Side-chain replacements in a minibinder against aspartate kinase

The starting design is a 66-residue minibinder that sits against aspartate kinase from Bacillota, pairing two of its strands with the target's backbone and resting two helices on the neighbouring surface. All structures and binding effects described here are computed predictions, and none has been measured.

Target, possibly a single domain of the enzyme: MEKMLFSGVQSNSEVALIAIKGIKNQPGIAAKVFGAIAEEKINVELILQSIGRGENKDISFVVAQDEADHAVETLKKAFDEADYEDIISDKEVGIVSIVGAGMMSNSGAASKMFEALYNRGINIHLIYTSEIKITVLIKESRVERAVEALKEQFQE

Starting binder: GKLGMELSSKSPELTEKVKEIYEEYKDLDVPKEERAKYKVIIRSKILAEAFKLGVKEYAVAVYFDD

Predicted complex (target, then binder):
């Protein structure tokens, strides 16, 4: 049986990054955020929460681009304007992934990916890792250049 | 600019290491031209810690607010 270390580069520009910023940090706040989103049957991916000390928290997640406005309106209905600092919706992002078996068991793969993008001037907002892929969230306008750079780096 | 970091991880050990990295850098006022460099440094530290801990699945965002 052949072992597969690199399968390809994938991308998806039909996503949006949503964040509720400066929300009061209280027990169950994440459950309230995602309960409201789930009530509206909006699928979410990549749920992140801010690191740090303080009474306020940022919560971010990724939705399908065509659900971005729905997610924002859902959050505005679920939380009083006084209970958060801002709600961010960025529809001009995309995700790009390198795929392969044992991707995170190779300590150099993530570093090579991030260096390739950095050398092309491509800002990475978010990374996600798993056994079989490493994903970055970047500006939508950079997705095609990112895919090209990663194919050059990993397919030869 | 003011450092922001966000995390998704099921590892309490990685979470503590990421908090330590945040504390190391949170008070730096990083000018716009150096932000890409510091993002690389911070992400590299997180990757190294995750590798040492055997944590293979996590997500992290590193950014600077103005």
């Amino acid at each position: 049986m052949e072992k597969m270390l690199f399968s390809g580069v994938q991308s998806n520009s039909e996503v949006a990054l949503i964040a509720i910023k400066g929300i009061k940090n209280q027990p169950g706040i994440a459950a309230k955020v995602f309960g409201a989103i789930a009530e509206e049957k909006i699928n979410v991916e990549l749920i992140l929460q801010s690191i740090g000390r303080g009474e306020n928290k940022d919560i971010s997640f990724v939705v399908a681009q065509d659900e971005a406005d729905h997610a924002v309106e859902t959050l505005k209905k679920a939380f009083d304007e006084a209970d958060y600092e801002d709600i961010i919706s960025d529809k001009e992002v995309g995700i790009v992934s390198i795929v392969g078996a044992g991707m995170m068991s190779n300590s150099g793969a993530a570093s090579k990916m991030f260096e390739a993008l950095y050398n092309r001037g491509i800002n990475i907002h978010l990374i996600y890792t798993s056994e079989i892929k490493i994903t970055v969230l970047i500006k939508e306008s950079r997705v095609e250049r990112a895919v090209e750079a990663l194919k050059e780096q990993f397919q030869e | 600019g003011k450092l922001g970091m966000e995390l998704s991880s099921k590892s309490p050990e990685l979470t503590e290491k990421v908090k330590e990295i945040y504390e190391e850098y949170k008070d730096l006022d990083v000018p716009k031209e150096e932000r890409a460099k510091y993002k690389v440094i911070i992400r590299s530290k997180i990757l190294a810690e995750a590798f040492k801990l055997g944590v293979k699945e996590y997500a992290v965002a590193v950014y600077f607010d103005d």

The binder's first strand runs along target residues Ile47 to Ile51, and its first helix covers that same Ile51. The second strand pairs with target His125 to Thr129, while the second helix lies across target Ala110, Phe114 and Tyr118. Each trial modifies the parent sequence, meaning the best design up to that point.

Once the M5L+E57L variant is considered, binding is expected to decrease relative to the starting design. Binder Leu5 keeps the backbone hydrogen bond to target Ile51 but loses methionine's packing there. In the binder's loop, Leu57 touches target Tyr128 and Ser130 but cannot supply glutamate's hydrogen bond to the tyrosine. The second strand also lets go of target His125. Either replacement could be responsible, and neither is kept.

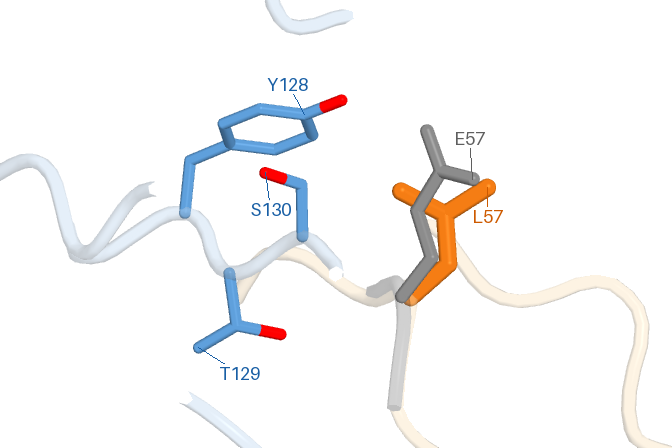
E57L beside target Tyr128, Thr129 and Ser130, with the old side chain gray, the new one orange and target residues blue. Each close-up shows one of several predicted models, with close polar atoms joined by dashes; the discussion ignores those that don't recur across predictions.

In the Y58F+V60A variant, predicted recognition of the target improves over the parent sequence. Both second-strand positions keep their backbone hydrogen bonds. Binder Phe58 still lies against target Thr129 and now reaches Ile127, where the smaller Ala60 gives up valine's packing. The ring may be using space that valine vacates, although the two effects are not separated here. Both replacements are carried forward.

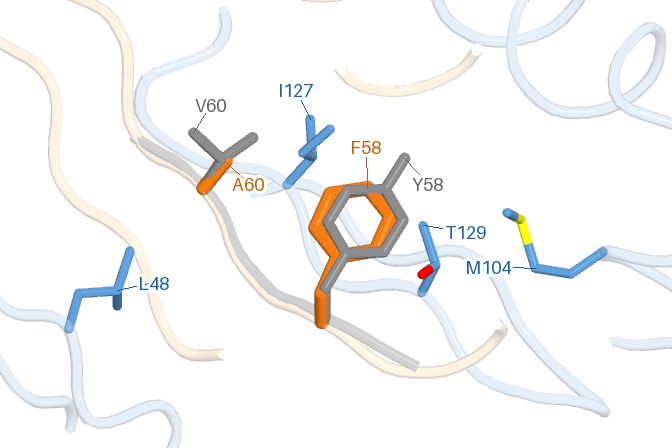
Y58F+V60A with target Leu48, Met104, Ile127 and Thr129.

Against the parent sequence, the S8M variant wins on predicted affinity. Ser8, in the binder's first strand, hydrogen-bonds to the backbone of target Ile47. Methionine trades that bond for contact with target Leu46, Ile47, Leu48 and Tyr128. A long, flexible, nonpolar side chain seems to suit this hydrophobic patch, and Met8 is retained.

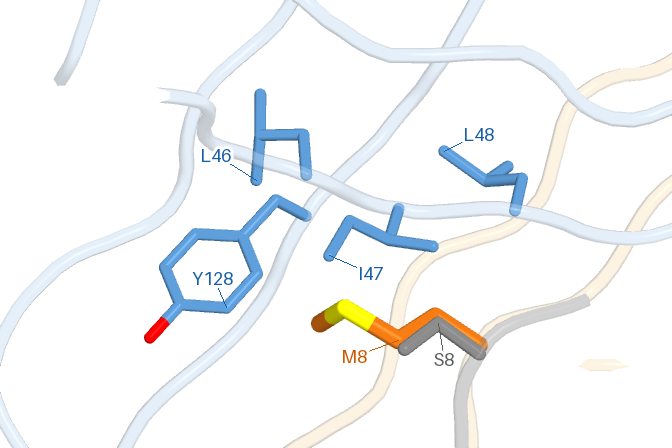
S8M among target Leu46, Ile47, Leu48 and Tyr128.

With F58Y, the computed affinity falls sharply. Binder Phe58 rests on target Ile127 and Thr129, whereas the tyrosine variant cannot be placed reliably on the target. The hydroxyl may be awkward to accommodate, but the starting design docks with tyrosine here, so any such penalty probably depends on the surrounding residues. Phe58 stays.

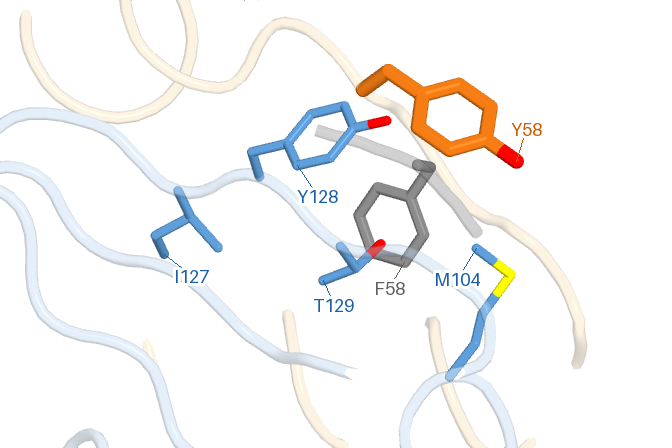
F58Y with target Met104, Ile127, Tyr128 and Thr129.

Once Y63D is introduced, binding is expected to drop far below that of the parent sequence. Tyr63, in the binder's second strand, lies against target His125. With aspartate, no trustworthy bound arrangement emerges. Loss of the ring, the added charge and aspartate's poor fit to strands are all possible causes. The replacement is set aside.

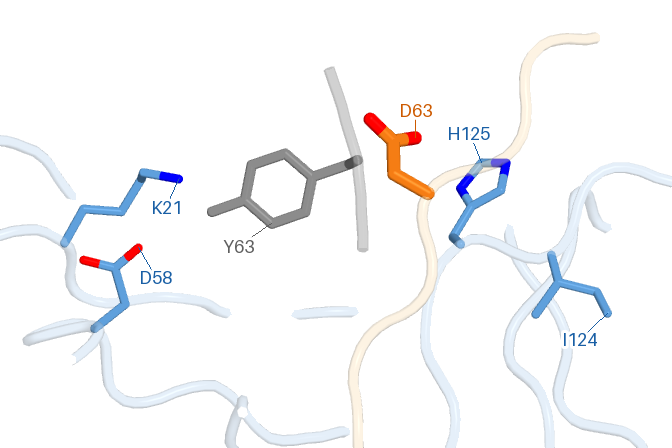
Y63D with target Lys21, Asp58, Ile124 and His125.

In the L7A variant, modelled recognition is poorer than in the parent sequence. Binder Ala7 preserves both backbone pairing with target Gln49 and contact with Ile51, but its neighbour Met8 loses target Leu46 and Leu48. Leucine may help seat this part of the first strand, and it remains.

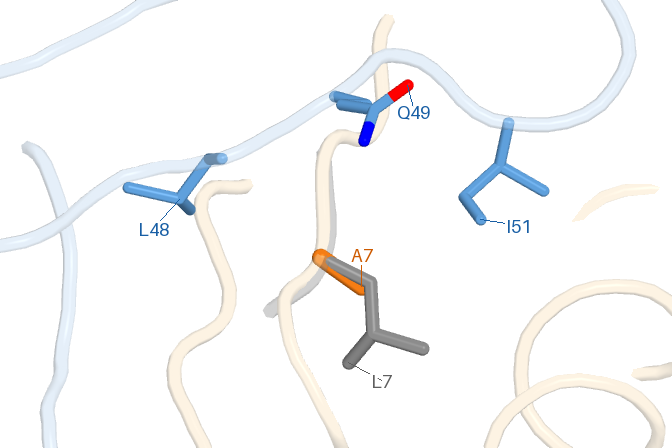
L7A beside target Leu48, Gln49 and Ile51.

Against the parent sequence, A36V+A60L roughly ties on predicted affinity. In the binder's second helix, Val36 turns a glancing contact with target Tyr118 into a firm one, and in the strand Leu60 reaches target Ile127. New polar contacts appear elsewhere, but binder Phe58 loses Ile127 and the second strand loses its pairing with target His125. Gains and losses appear to cancel, so the parent sequence stands.

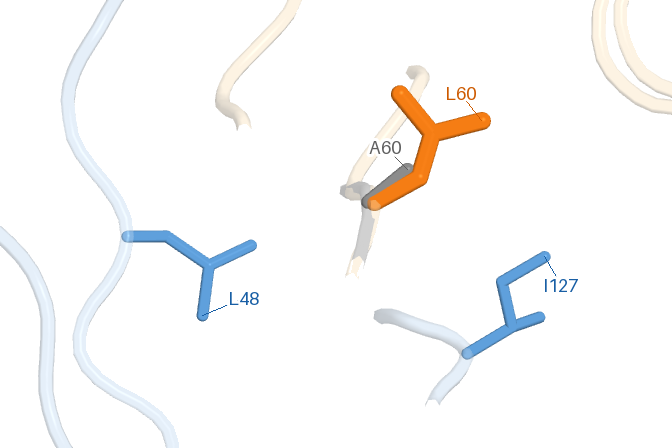
A60L with target Leu48 and Ile127.

With L7F+F58Y, the predicted affinity falls. Both binder residues preserve their predecessors' contacts, and Tyr58 adds a backbone hydrogen bond to target Thr129. Binder Met8, however, gains target Gln49 at the expense of Leu46, Leu48 and Tyr128. Tyr58 is thus compatible with docking in this setting, but because it is unfavorable alone, the decline cannot be assigned to Phe7. Neither is kept.

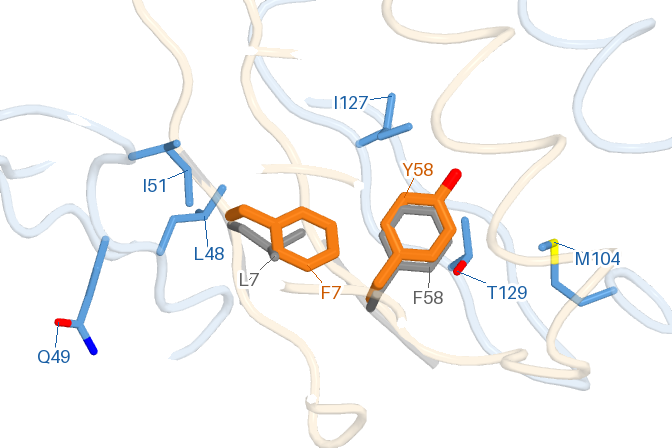
L7F+F58Y with target Leu48, Gln49, Ile51, Met104, Ile127 and Thr129.

Once the V40N variant is considered, binding is expected to stay about level with the parent sequence. Val40, in the binder's second helix, leans on target Tyr118, while asparagine only grazes that ring and Phe114. The weakened contact apparently costs little in this background. Valine is retained.

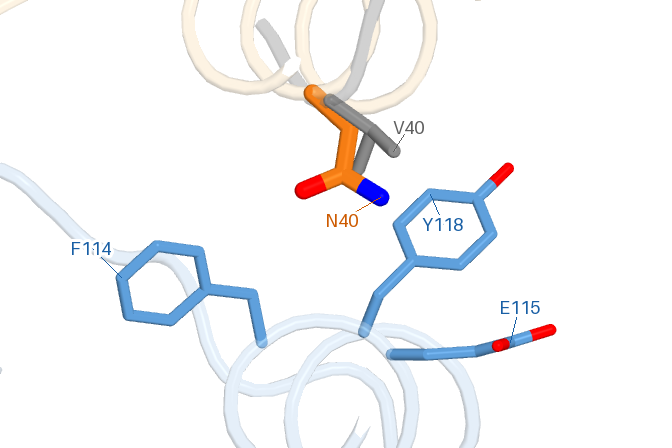
V40N near target Phe114, Glu115 and Tyr118.

In the R43Y variant, recognition is predicted to improve over the parent sequence. Arg43, in the binder's second helix, contacts target Ile124 and Ile127 and hydrogen-bonds to the backbone of Ile124. Tyrosine preserves these interactions, adds packing against target Phe114, and extends the hydrogen bonding to the backbone of His125 and Leu126. A ring with a polar tip seems well matched to nonpolar side chains beside an accessible backbone. Among other shifts, binder Val40 takes over from Leu47 against Phe114, and binder Glu6 gains a salt bridge to target Lys21. Tyr43 is carried forward.

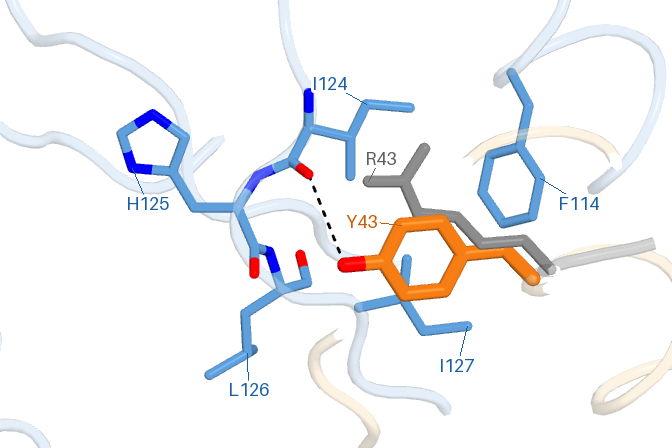
R43Y with target Phe114 and Ile124 through Ile127.

Against the parent sequence, the T15W variant is about even on computed affinity. Thr15, in the binder's first helix, scarcely reaches target Ile51, whereas tryptophan covers both it and Gln49. The salt bridge to target Lys21 and the contact of binder Tyr22 with target Gly52 disappear, perhaps offsetting the extra packing. The replacement is not adopted.

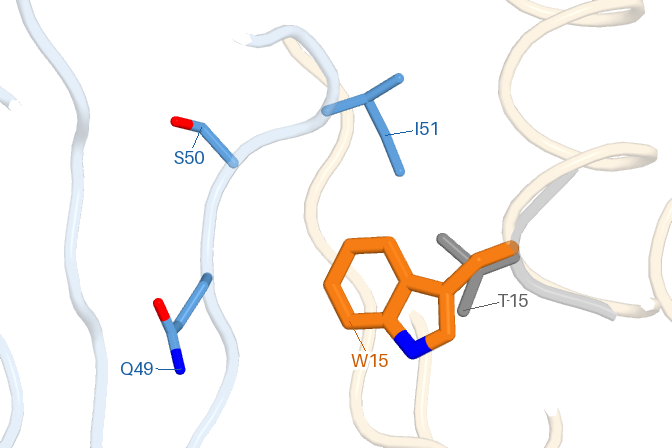
T15W beside target Gln49, Ser50 and Ile51.

With E57A, the modelled affinity falls. Binder Glu57 both lies against target Tyr128 and hydrogen-bonds to it, while alanine merely brushes Thr129 and Ser130. Binder Met8 also loses Tyr128, suggesting that glutamate helps organize the contacts around this ring. Glu57 stays.

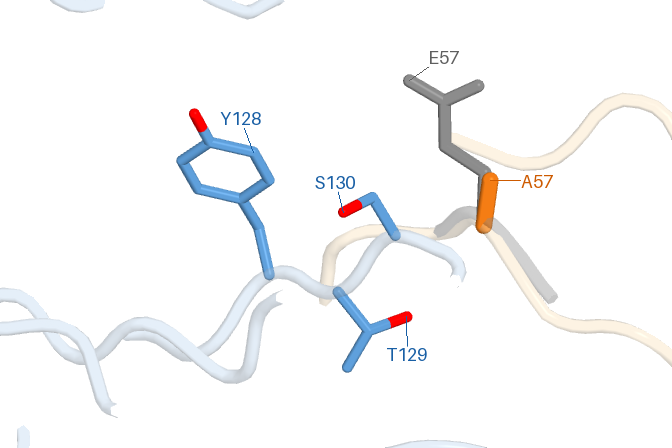
E57A with target Tyr128, Thr129 and Ser130.

Once E57I+A60W is introduced, binding is expected to decrease greatly relative to the parent sequence. Binder Ile57 lacks the hydrogen bond to target Tyr128 and makes only marginal contacts. Binder Trp60 covers target Ile127 and Thr129, while Phe58 loses Ile127 and Tyr43 loses its bond to the target's His125 backbone. Crowding by the indole may compound the loss of glutamate, though their shares are unresolved. Both are discarded.

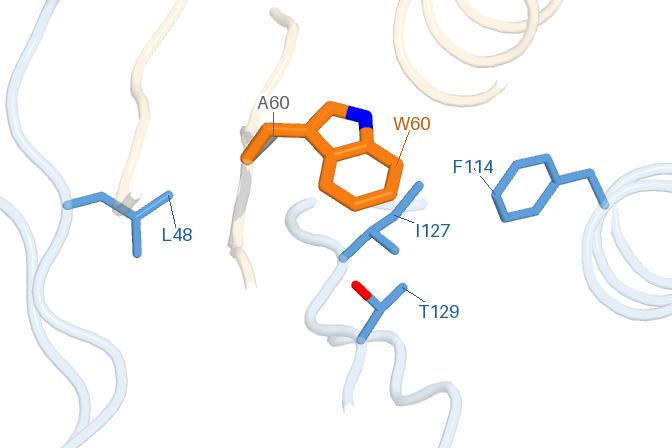
A60W among target Leu48, Phe114, Ile127 and Thr129.

In the V62Y variant, predicted recognition is poorer than in the parent sequence. Neither side chain at this second-strand position makes much contact with the target, so direct contacts do not explain the result. Binder Tyr43 loses its hydrogen bond to target Ile124, which may indicate an indirect effect. Val62 remains.

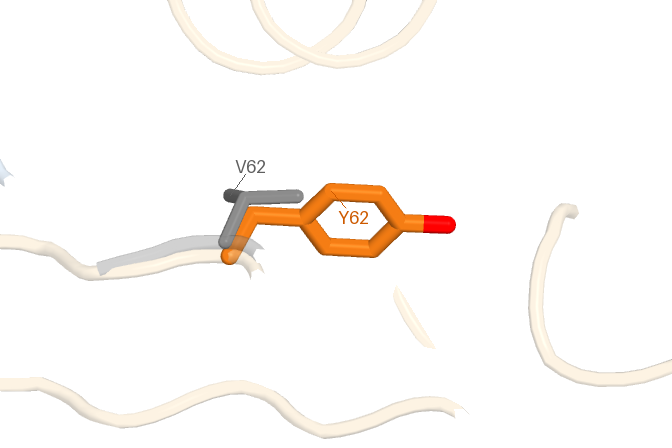
V62Y, with no target residue near enough to be drawn.

Against the parent sequence, L7F+Y22L loses on predicted affinity. In the binder's first helix, Leu22 keeps tyrosine's contact with target Ile51 but not with Gly52. Binder Phe7 has the same partners as leucine, yet Met8 again loses target Leu46 and Leu48, as in the other variants altered at position 7. Either disturbance could matter, and neither replacement is kept.

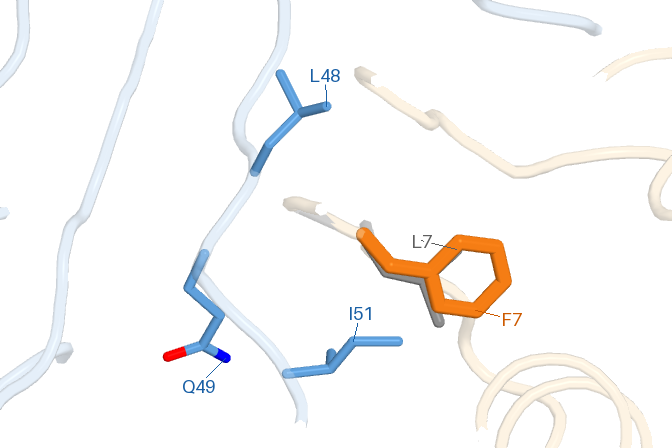
L7F beside target Leu48, Gln49 and Ile51.

With D65E, the computed affinity stays about where it was. Asp65, in the binder's second strand, has no lasting contact with the target. The longer glutamate forms salt bridges with target Lys21 and Arg53, but it also approaches the like charge of target Asp58, and binder Glu6 loses its own bridge to Lys21. The exchange seems to bring no net benefit, and Asp65 is retained.

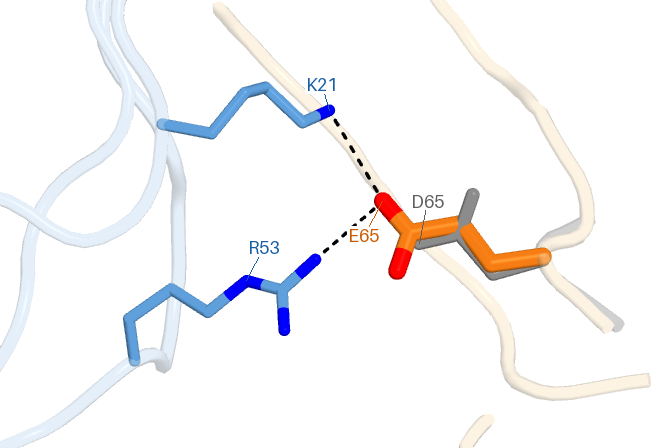
D65E with target Lys21 and Arg53.

The best design of the series carries S8M+R43Y+Y58F+V60A. Its interface is modelled with confidence, and its predicted binding is far better than that of the starting design.

Final binder: GKLGMELMSKSPELTEKVKEIYEEYKDLDVPKEERAKYKVIIYSKILAEAFKLGVKEFAAAVYFDD

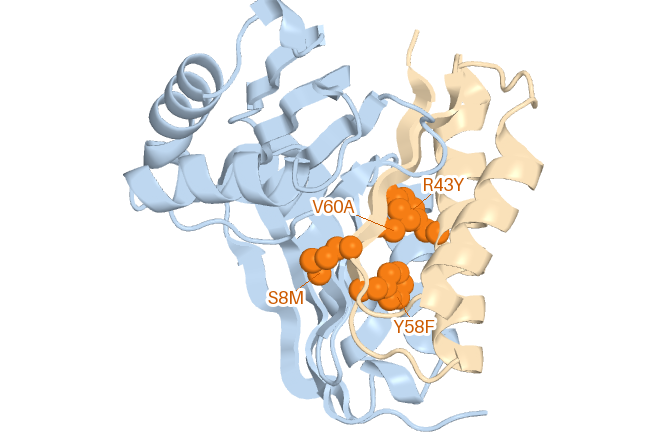
The whole final complex, with the target pale blue, the binder pale orange and the side chains that differ from the start as orange spheres.

The predictions favor a binder that pairs its backbone with the target on two fronts, at Gln49 and Ile51 and at Ile127 and Thr129, and supports that pairing with well-fitted side chains. Binder position 8 benefits from a flexible nonpolar residue reaching the patch around target Leu48, with leucine beside it at 7. Position 43 favors tyrosine, which combines packing against target Phe114 with hydrogen bonds to the target backbone. Position 57 favors glutamate as a partner for target Tyr128, and position 58 favors phenylalanine against target Ile127, with alanine sufficient at 60.

The predictions argue against putting tyrosine at binder position 58 or 62, aspartate at 63 or alanine at 7, and against a nonpolar residue at 57, especially together with tryptophan at 60. Extra packing at 15 or salt bridges at 65 offer no expected advantage, apparently because they come at the cost of contacts already in place.